# Side-chain swaps in a minibinder against bacterial TsaE

The target was the bacterial tRNA threonylcarbamoyladenosine biosynthesis protein TsaE: MEKIEIKNIEETKKLAYDLVGQLQGGELIALVGNLGAGKTVFVKAMAQALAVEDNVTSPTFVLLKVYKTKHQSIKKLVHVDCYRLEGKEDLADIGLAEYIEDPEALVVIEWADKIHNLPAERITINIKNLGGDLRSIEID

The starting design was a 79-residue minibinder: SPFADGRARIARLRPRPKESGRIEEVFLLPKNPEEFEAWARQVDLDKYGEESLEAMRRGFAAAGLGDLWDAALRRHRAR

Predicted complex (target, then binder):
């Protein structure tokens, strides 16, 4: 997998747009990175590429939000942030199982290691903060 | 049940419908008064109908936070 150096937020947005252009629906994306790495910025850019009309926000206590999109094949963006989970929950406990199986959903999970039985078939995006606006993004 | 395994206080909520369609939200509810106050400062109760508010009430009551929820809901409804 290639490592991509990101110089500013606009390059992050372009990468997210390009990635969404390669998706058809039914994909599962795991976003990996420490606090402040830019995971939610990346999700916001994907939401813009999908023409989601609502503001995508980093929830403090919201575990999962389902957004309606205007994309032709990806009708739902499912944004999950597992930061506050205790680490023993499974897909059914948090209401995620139905969306994982939905071919019209794109499921994007921050802190995905908190989910016990997450499917192995997934796209993993690693975002590393290099200081300032610099990031390193690796897509596996 | 929104509180199935007893270790996670999860409430499945629907914001009020708009012409553009539904948005679902799943919350991990606060487990103590300090977390409740942080949650209460951030949540917009205008987004939710009575069914969702009742789901929240049940979750907070199960966590021993029912009095705090009742007070917060009364403040919201007095607006």
């Amino acid at each position: 997998m290639e490592k991509i150096e990101i110089k500013n937020i606009e390059e992050t947005k372009k990468l997210a747009y390009d990635l969404v252009g390669q998706l058809q629906g039914g994909e599962l994306i795991a976003l990996v990175g420490n606090l402040g790495a830019g995971k939610t910025v990346f999700v916001k850019a994907m939401a813009q590429a999908l023409a989601v009309e609502d503001n995508v926000t980093s929830p403090t206590f919201v575990l999962l939000k389902v957004y309606k999109t205007k994309h032709q094949s990806i009708k739902k963006l499912v944004h999950v942030d597992c930061y506050r989970l205790e680490g023993k929950e499974d897909l059914a406990d948090i209401g995620l199982a139905e969306y994982i199986e939905d071919p019209e959903a794109l499921v994007v999970i921050e802190w995905a290691d908190k989910i016990h039985n997450l499917p192995a078939e997934r796209i993993t995006i690693n975002i590393k903060n290099l200081g300032g606006d610099l990031r390193s993004i690796e897509i596996d | 049940s929104p509180f199935a395994d007893g270790r996670a206080r999860i409430a499945r909520l629907r914001p009020r419908p708009k012409e553009s369609g539904r948005i679902e939200e799943v919350f991990l509810l606060p487990k103590n008064p300090e977390e409740f106050e942080a949650w209460a400062r951030q949540v917009d109760l205008d987004k939710y109908g009575e069914e969702s508010l009742e789901a929240m009430r049940r979750g907070f009551a199960a966590a021993g936070l029912g009095d705090l929820w009742d007070a917060a809901l009364r403040r919201h409804r007095a607006r």

The site centred on target residues F61 to V66, a largely hydrophobic stretch running from a loop into a strand, flanked by R84 to E86 and I94 to Y99. The binder's second strand paired with this stretch through the backbones of V26 and L28, while its first helix covered target F61. Every binder residue named here is numbered below 50, and every target residue above 50.

All structures and binding outcomes were predicted by computation, and none came from an assay. Each variant was built on, and compared with, the best design so far, called the baseline.

## 1. R7D and Q42S

R7D with Q42S came out level with the starting design in the prediction. Binder position 7 lost a glancing contact with target K88, and the shorter S42 gave up a hydrogen bond to target T60, suggesting that neither interaction was essential. The swaps were not kept.

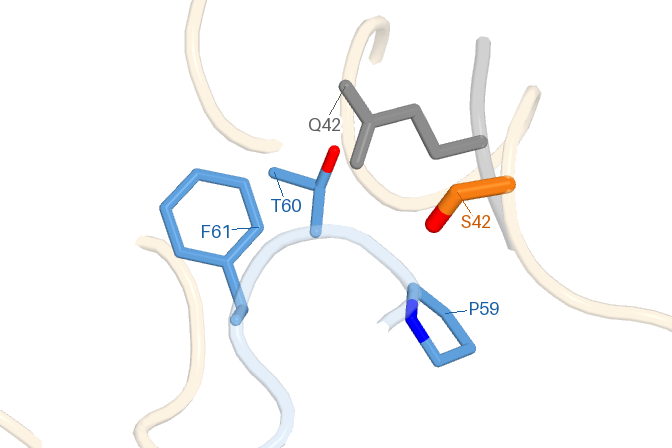
Q42S near target P59, T60 and F61, with the old side chain gray, the new one orange and target residues blue. Dashes in these pictures mark polar contacts in a single prediction; the discussion ignores those that don't recur across predictions.

## 2. V26I, L28F and K31L

V26I, L28F and K31L together came out ahead in the prediction. The larger strand residues kept their backbone pairing and added packing, I26 against target L63, and F28 against F61 and L63. This hydrophobic contact plausibly outweighed the lost salt bridge from K31 to target E86. All three swaps entered the baseline.

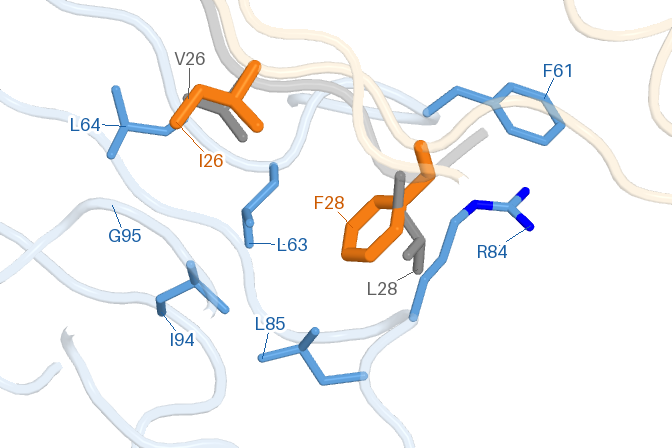
V26I and L28F among target F61, L63, L64, R84 and L85.

## 3. R7H, S20H and E24I

The prediction put R7H, S20H and E24I far behind. No reliable binding arrangement emerged. In the baseline, R7 had formed a salt bridge with target E86 and E24 a hydrogen bond with Y99, so losing these polar loop contacts may have contributed.

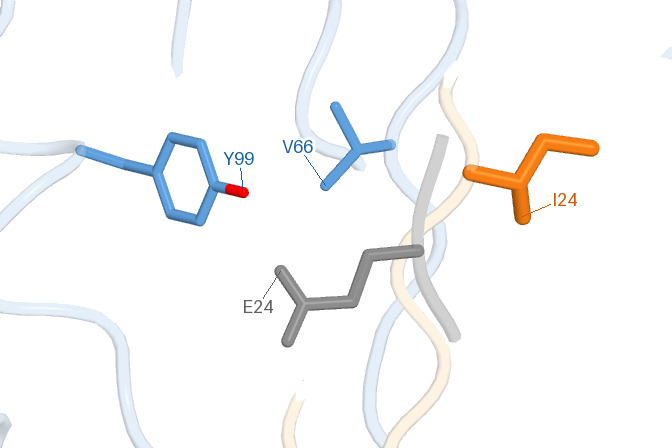
E24I beside target V66 and Y99.

## 4. F27S, F28L and Q42F

With F27S, F28L and Q42F, the design fell behind in the prediction. The small, polar S27 only grazed target V62, and L28 no longer packed against F61. Although F42 reached F61 from the helix, it apparently could not compensate for the thinner strand packing.

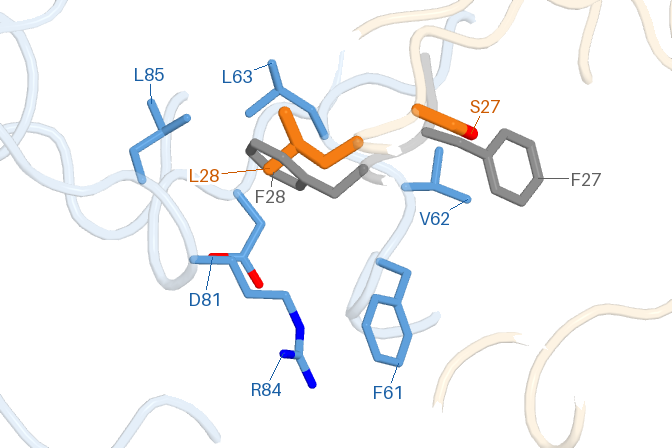
F28L and F27S near target F61, V62, L63 and R84.

## 5. F3E, I23T, F28L and Q42A

The variant carrying F3E, I23T, F28L and Q42A came out behind in the prediction. E3 lost contact with target L85 and E89, T23 scarcely reached V66, A42 left T60, and L28 packed only against R84. Packing diminished at every changed position, so no single swap could be blamed.

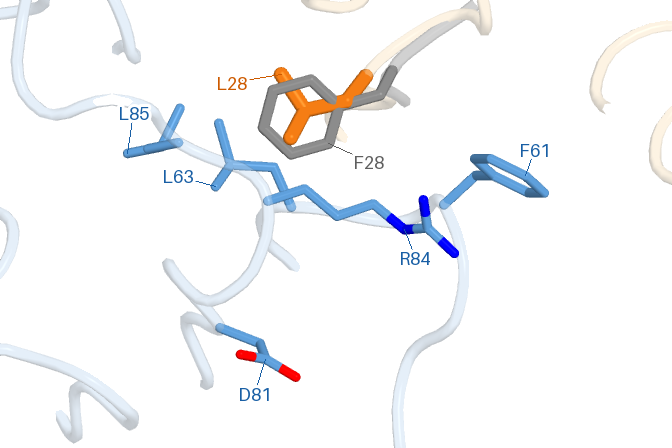
F28L near target F61, L63, R84 and L85.

## 6. S20T and I26Y

S20T and I26Y left the design far behind in the prediction. The binder could not be placed with confidence. I26 had rested against target L63 and L64, where a bulky tyrosine with a polar tip may not have fitted, although S20T was not tested separately.

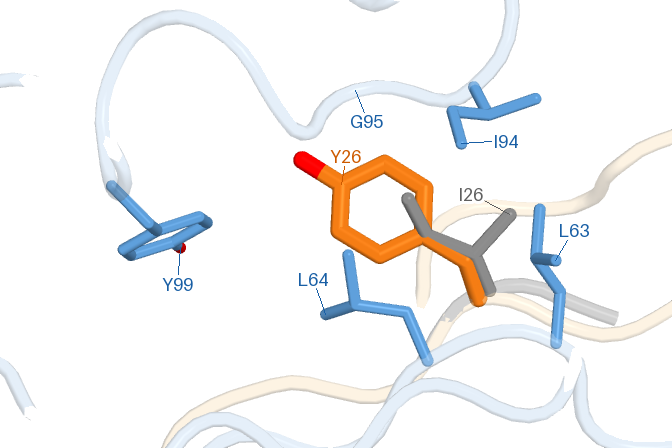
I26Y among target L63, L64, I94 and Y99.

## 7. P30F and L31Y

P30F with L31Y came out far ahead in the prediction and became the baseline. F30 packed against target F61, as proline had. Whereas L31 had lacked a steady partner, Y31 lay against target E86 and hydrogen-bonded to the backbones of R84 and E86, plausibly anchoring the binder's loop.

The pose also shifted, moving the strand pairing by one residue. Binder F27 now paired with target L63 and L64, and L29 with F61. I26 instead packed against V62 and K65, and F28 against F61 and V62. The gain may have reflected this new register as well as the new side chains.

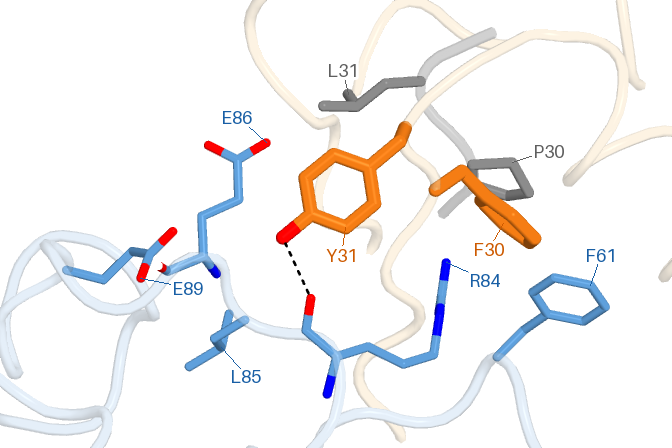
L31Y and P30F near target F61, R84 and E86, with the old binder laid onto the new pose.

## 8. E24Q, F27I and L29V

The prediction placed E24Q, F27I and L29V behind. Strand pairing survived, but Q24 lost packing against target K68, I27 against G95 and V29 against R84. Hydrogen bonds from binder positions 29 and 31 to R84 also disappeared, suggesting a looser hold on that target loop.

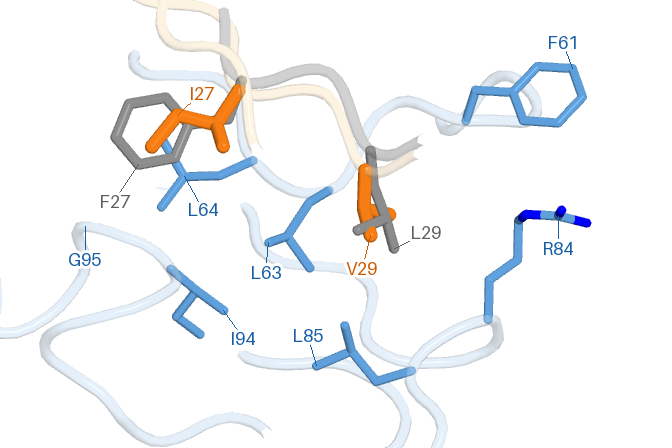
F27I and L29V near target L63, L64, R84 and G95.

## 9. E24Q and E35F

Combining E24Q with E35F put the design far behind in the prediction. Q24 kept its contacts, whereas F35 lost the helix's salt bridge to target R84 and merely brushed F61. The backbone bond from binder L29 to R84 also went. Removing the arginine's acidic partner was therefore the likelier cause, though it was not isolated.

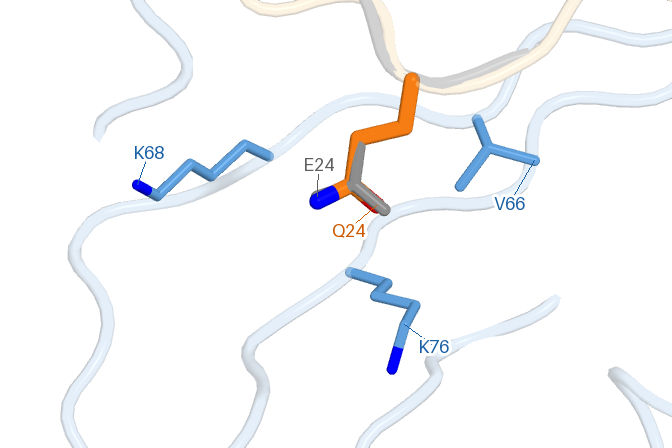
E24Q beside target V66 and K68.

## 10. R12G and F30R

R12G and F30R came out far behind in the prediction. The modelled complex was uncertain. Glycine could not preserve R12's salt bridge to target E98, and arginine replaced an aromatic partner of F61 with a positive charge near R84. Either change could have been costly.

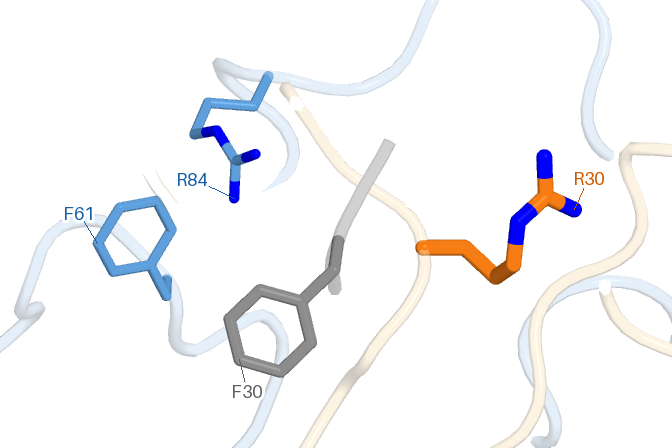
F30R near target F61 and R84, with the variant laid onto the earlier design's pose.

## 11. P17R, I26Y, F27L and F28L

Together, P17R, I26Y, F27L and F28L moved ahead in the prediction and were carried forward. L27 packed against both target L63 and L64, L28 retained V62, and R17 made no lasting contact. Binder R12 gained a hydrogen bond to target Y99, and E25 packed against the same ring.

Y26 lay against target K65, whose long aliphatic stem can support an aromatic ring. The changed register probably explained why tyrosine was accommodated here, in contrast to variant 6.

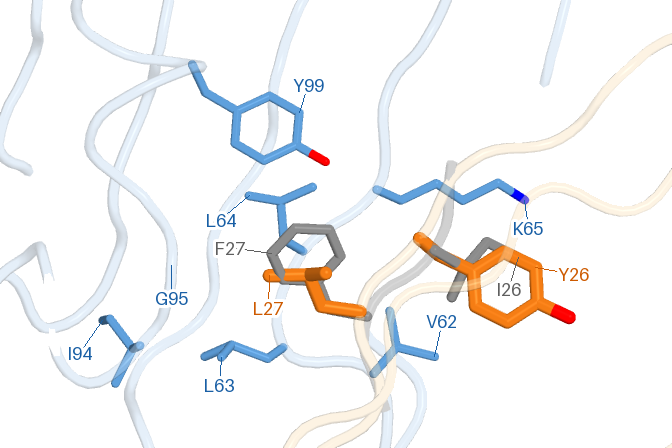
F27L and I26Y near target V62, L63, L64 and K65.

## 12. E25R and F30Y

With E25R and F30Y, the design dropped far behind in the prediction. No dependable pose was found. E25 had paired with target V66 and hydrogen-bonded to Y99 despite lying near the acidic E98. Arginine might have complemented that charge, but may instead have disturbed the local fit. The hydroxyl added beside target F61 was another possible cause.

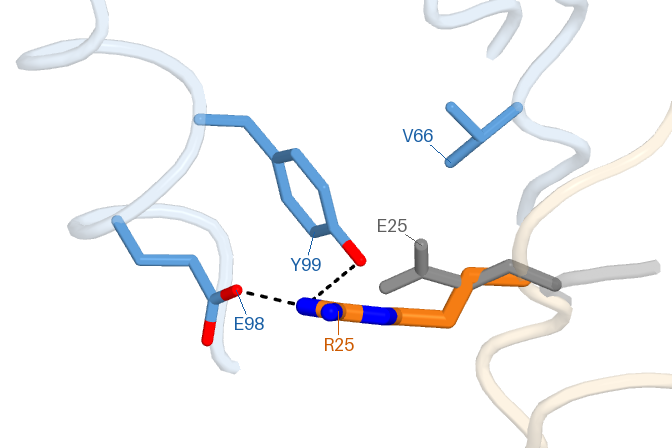
E25R beside target V66, E98 and Y99.

## 13. S1Q and L27F

S1Q with L27F came out about even in the prediction, and the baseline stood. Position 1 still had no steady target contact. F27 kept its backbone pairing and traded packing against target L63 for G95 and Y99, suggesting that this hydrophobic patch accepted either side chain.

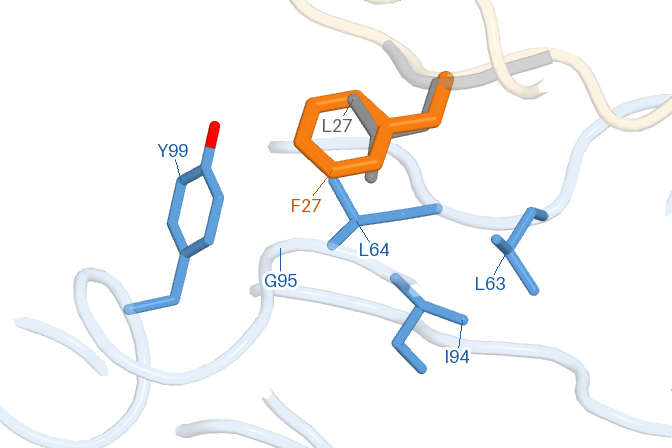
L27F among target L63, L64, G95 and Y99.

## 14. R22K, E25K and L29H

The prediction left R22K, E25K and L29H far behind. The binder's placement was unresolved. R22 had formed a salt bridge with target D54, E25 had bonded to Y99, and L29 had packed against R84 and L85. Reversing the charge at 25 or making position 29 more polar could each have disrupted the interface.

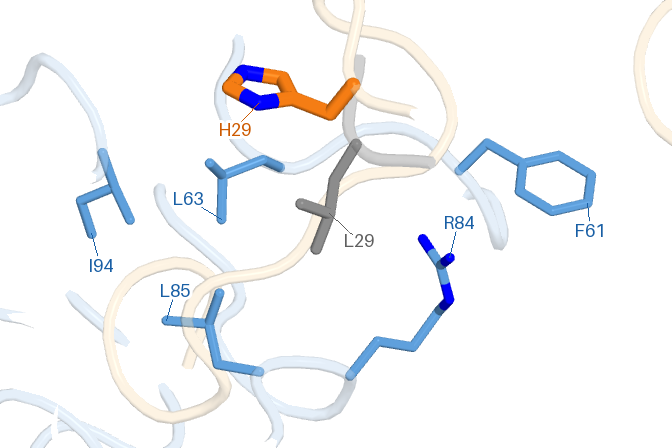
L29H near target F61, R84 and L85, with the variant laid onto the earlier design's pose.

## 15. R22N, E25F, E35I and A38F

R22N, E25F, E35I and A38F landed far behind in the prediction. No convincing complex was modelled. The swaps removed the binder's charged partners for target D54 and R84, removed a hydrogen-bonding partner for Y99, and possibly crowded F61. These effects could not be separated.

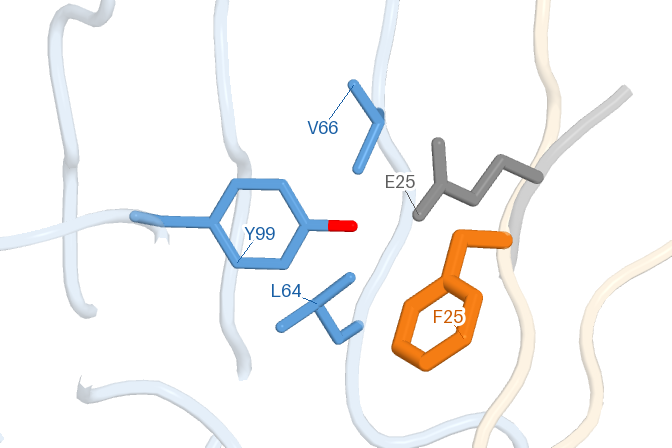
E25F beside target L64, V66 and Y99.

## 16. Y26A and L27F

Pairing Y26A with L27F set the design behind in the prediction. A26 only skimmed target K65, while F27 exchanged packing against L63 for I94 and Y99. Since variant 13 had tolerated L27F, losing the tyrosine's packing seemed the more probable cause.

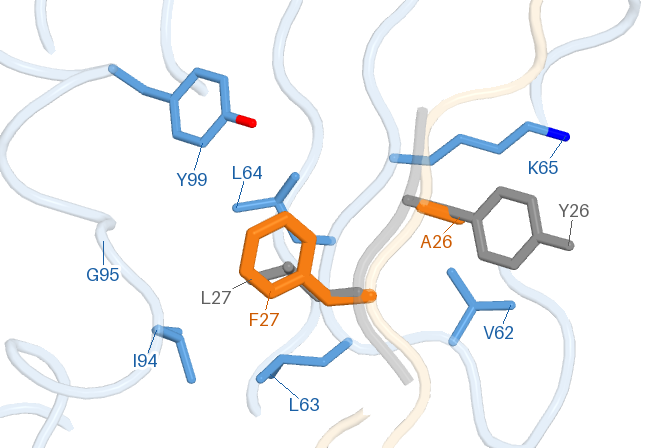
L27F and Y26A near target L63, K65, I94 and Y99.

## 17. R22A, L27F, E35D and R41D

The variant with R22A, L27F, E35D and R41D came out far behind in the prediction. A22 lost the salt bridge to target D54 but made backbone bonds, and Y99 lost its hydrogen bond from R12 and its packing with E25. Yet F27 packed broadly, D35 retained the salt bridge to target R84, and position 41 remained outside the interface. The contacts did not fully explain so large a drop.

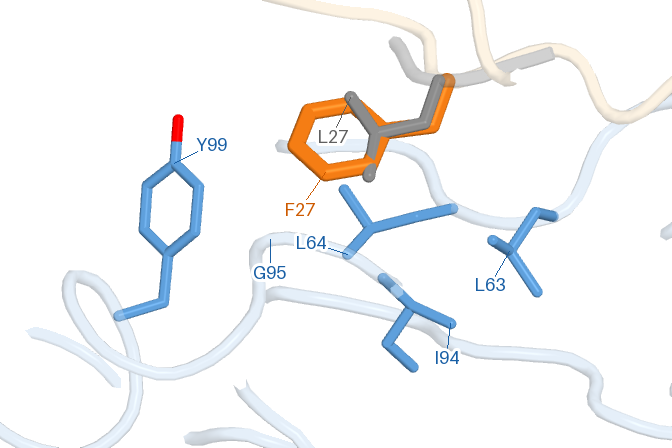
L27F among target L64, I94, G95 and Y99.

## The best design and what the target favored

Variant 11 was the best design overall, far ahead of the start in the prediction and with a confidently modelled interface. Its net swaps were P17R, V26Y, F27L, P30F and K31Y.

Its sequence was: SPFADGRARIARLRPRRKESGRIEEYLLLFYNPEEFEAWARQVDLDKYGEESLEAMRRGFAAAGLGDLWDAALRRHRAR

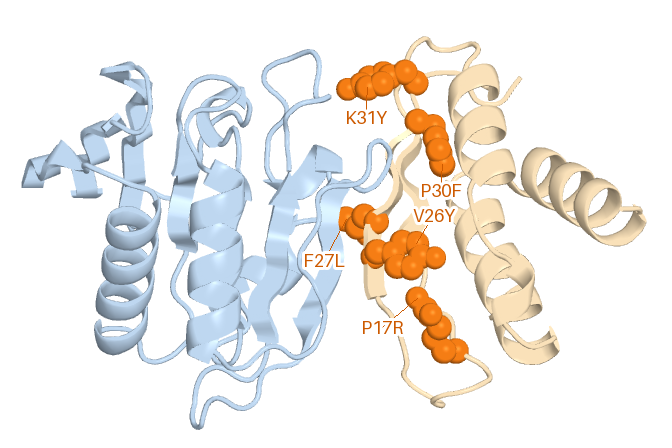
The whole final complex, with the target pale blue, the binder pale orange and side chains that differ from the start as orange spheres.

The predictions favored a binder strand whose backbone paired with target V66 through position 25, with L63 and L64 through 27, and with F61 through 29. The preferred side chains were glutamate at 25, leucine or phenylalanine at 27, and leucine at 29. Between them, tyrosine at 26 and a hydrophobic residue at 28 covered target K65 and V62.

Around this strand, binder F30, E35, A38 and W39 enclosed target F61, I10 rested against L63 and I94, and Y31 hydrogen-bonded to the backbone of the R84 to E86 loop. Salt bridges joined binder R12, R22 and E35 to target E98, D54 and R84, respectively.

The predictions disfavored variants that removed those charges, replaced E25 with a basic or aromatic residue, or put small or more polar side chains at the strand's packing positions. Because swaps always came in groups, these preferences remained inferences, and they depended on which target residues each position faced in the modelled register.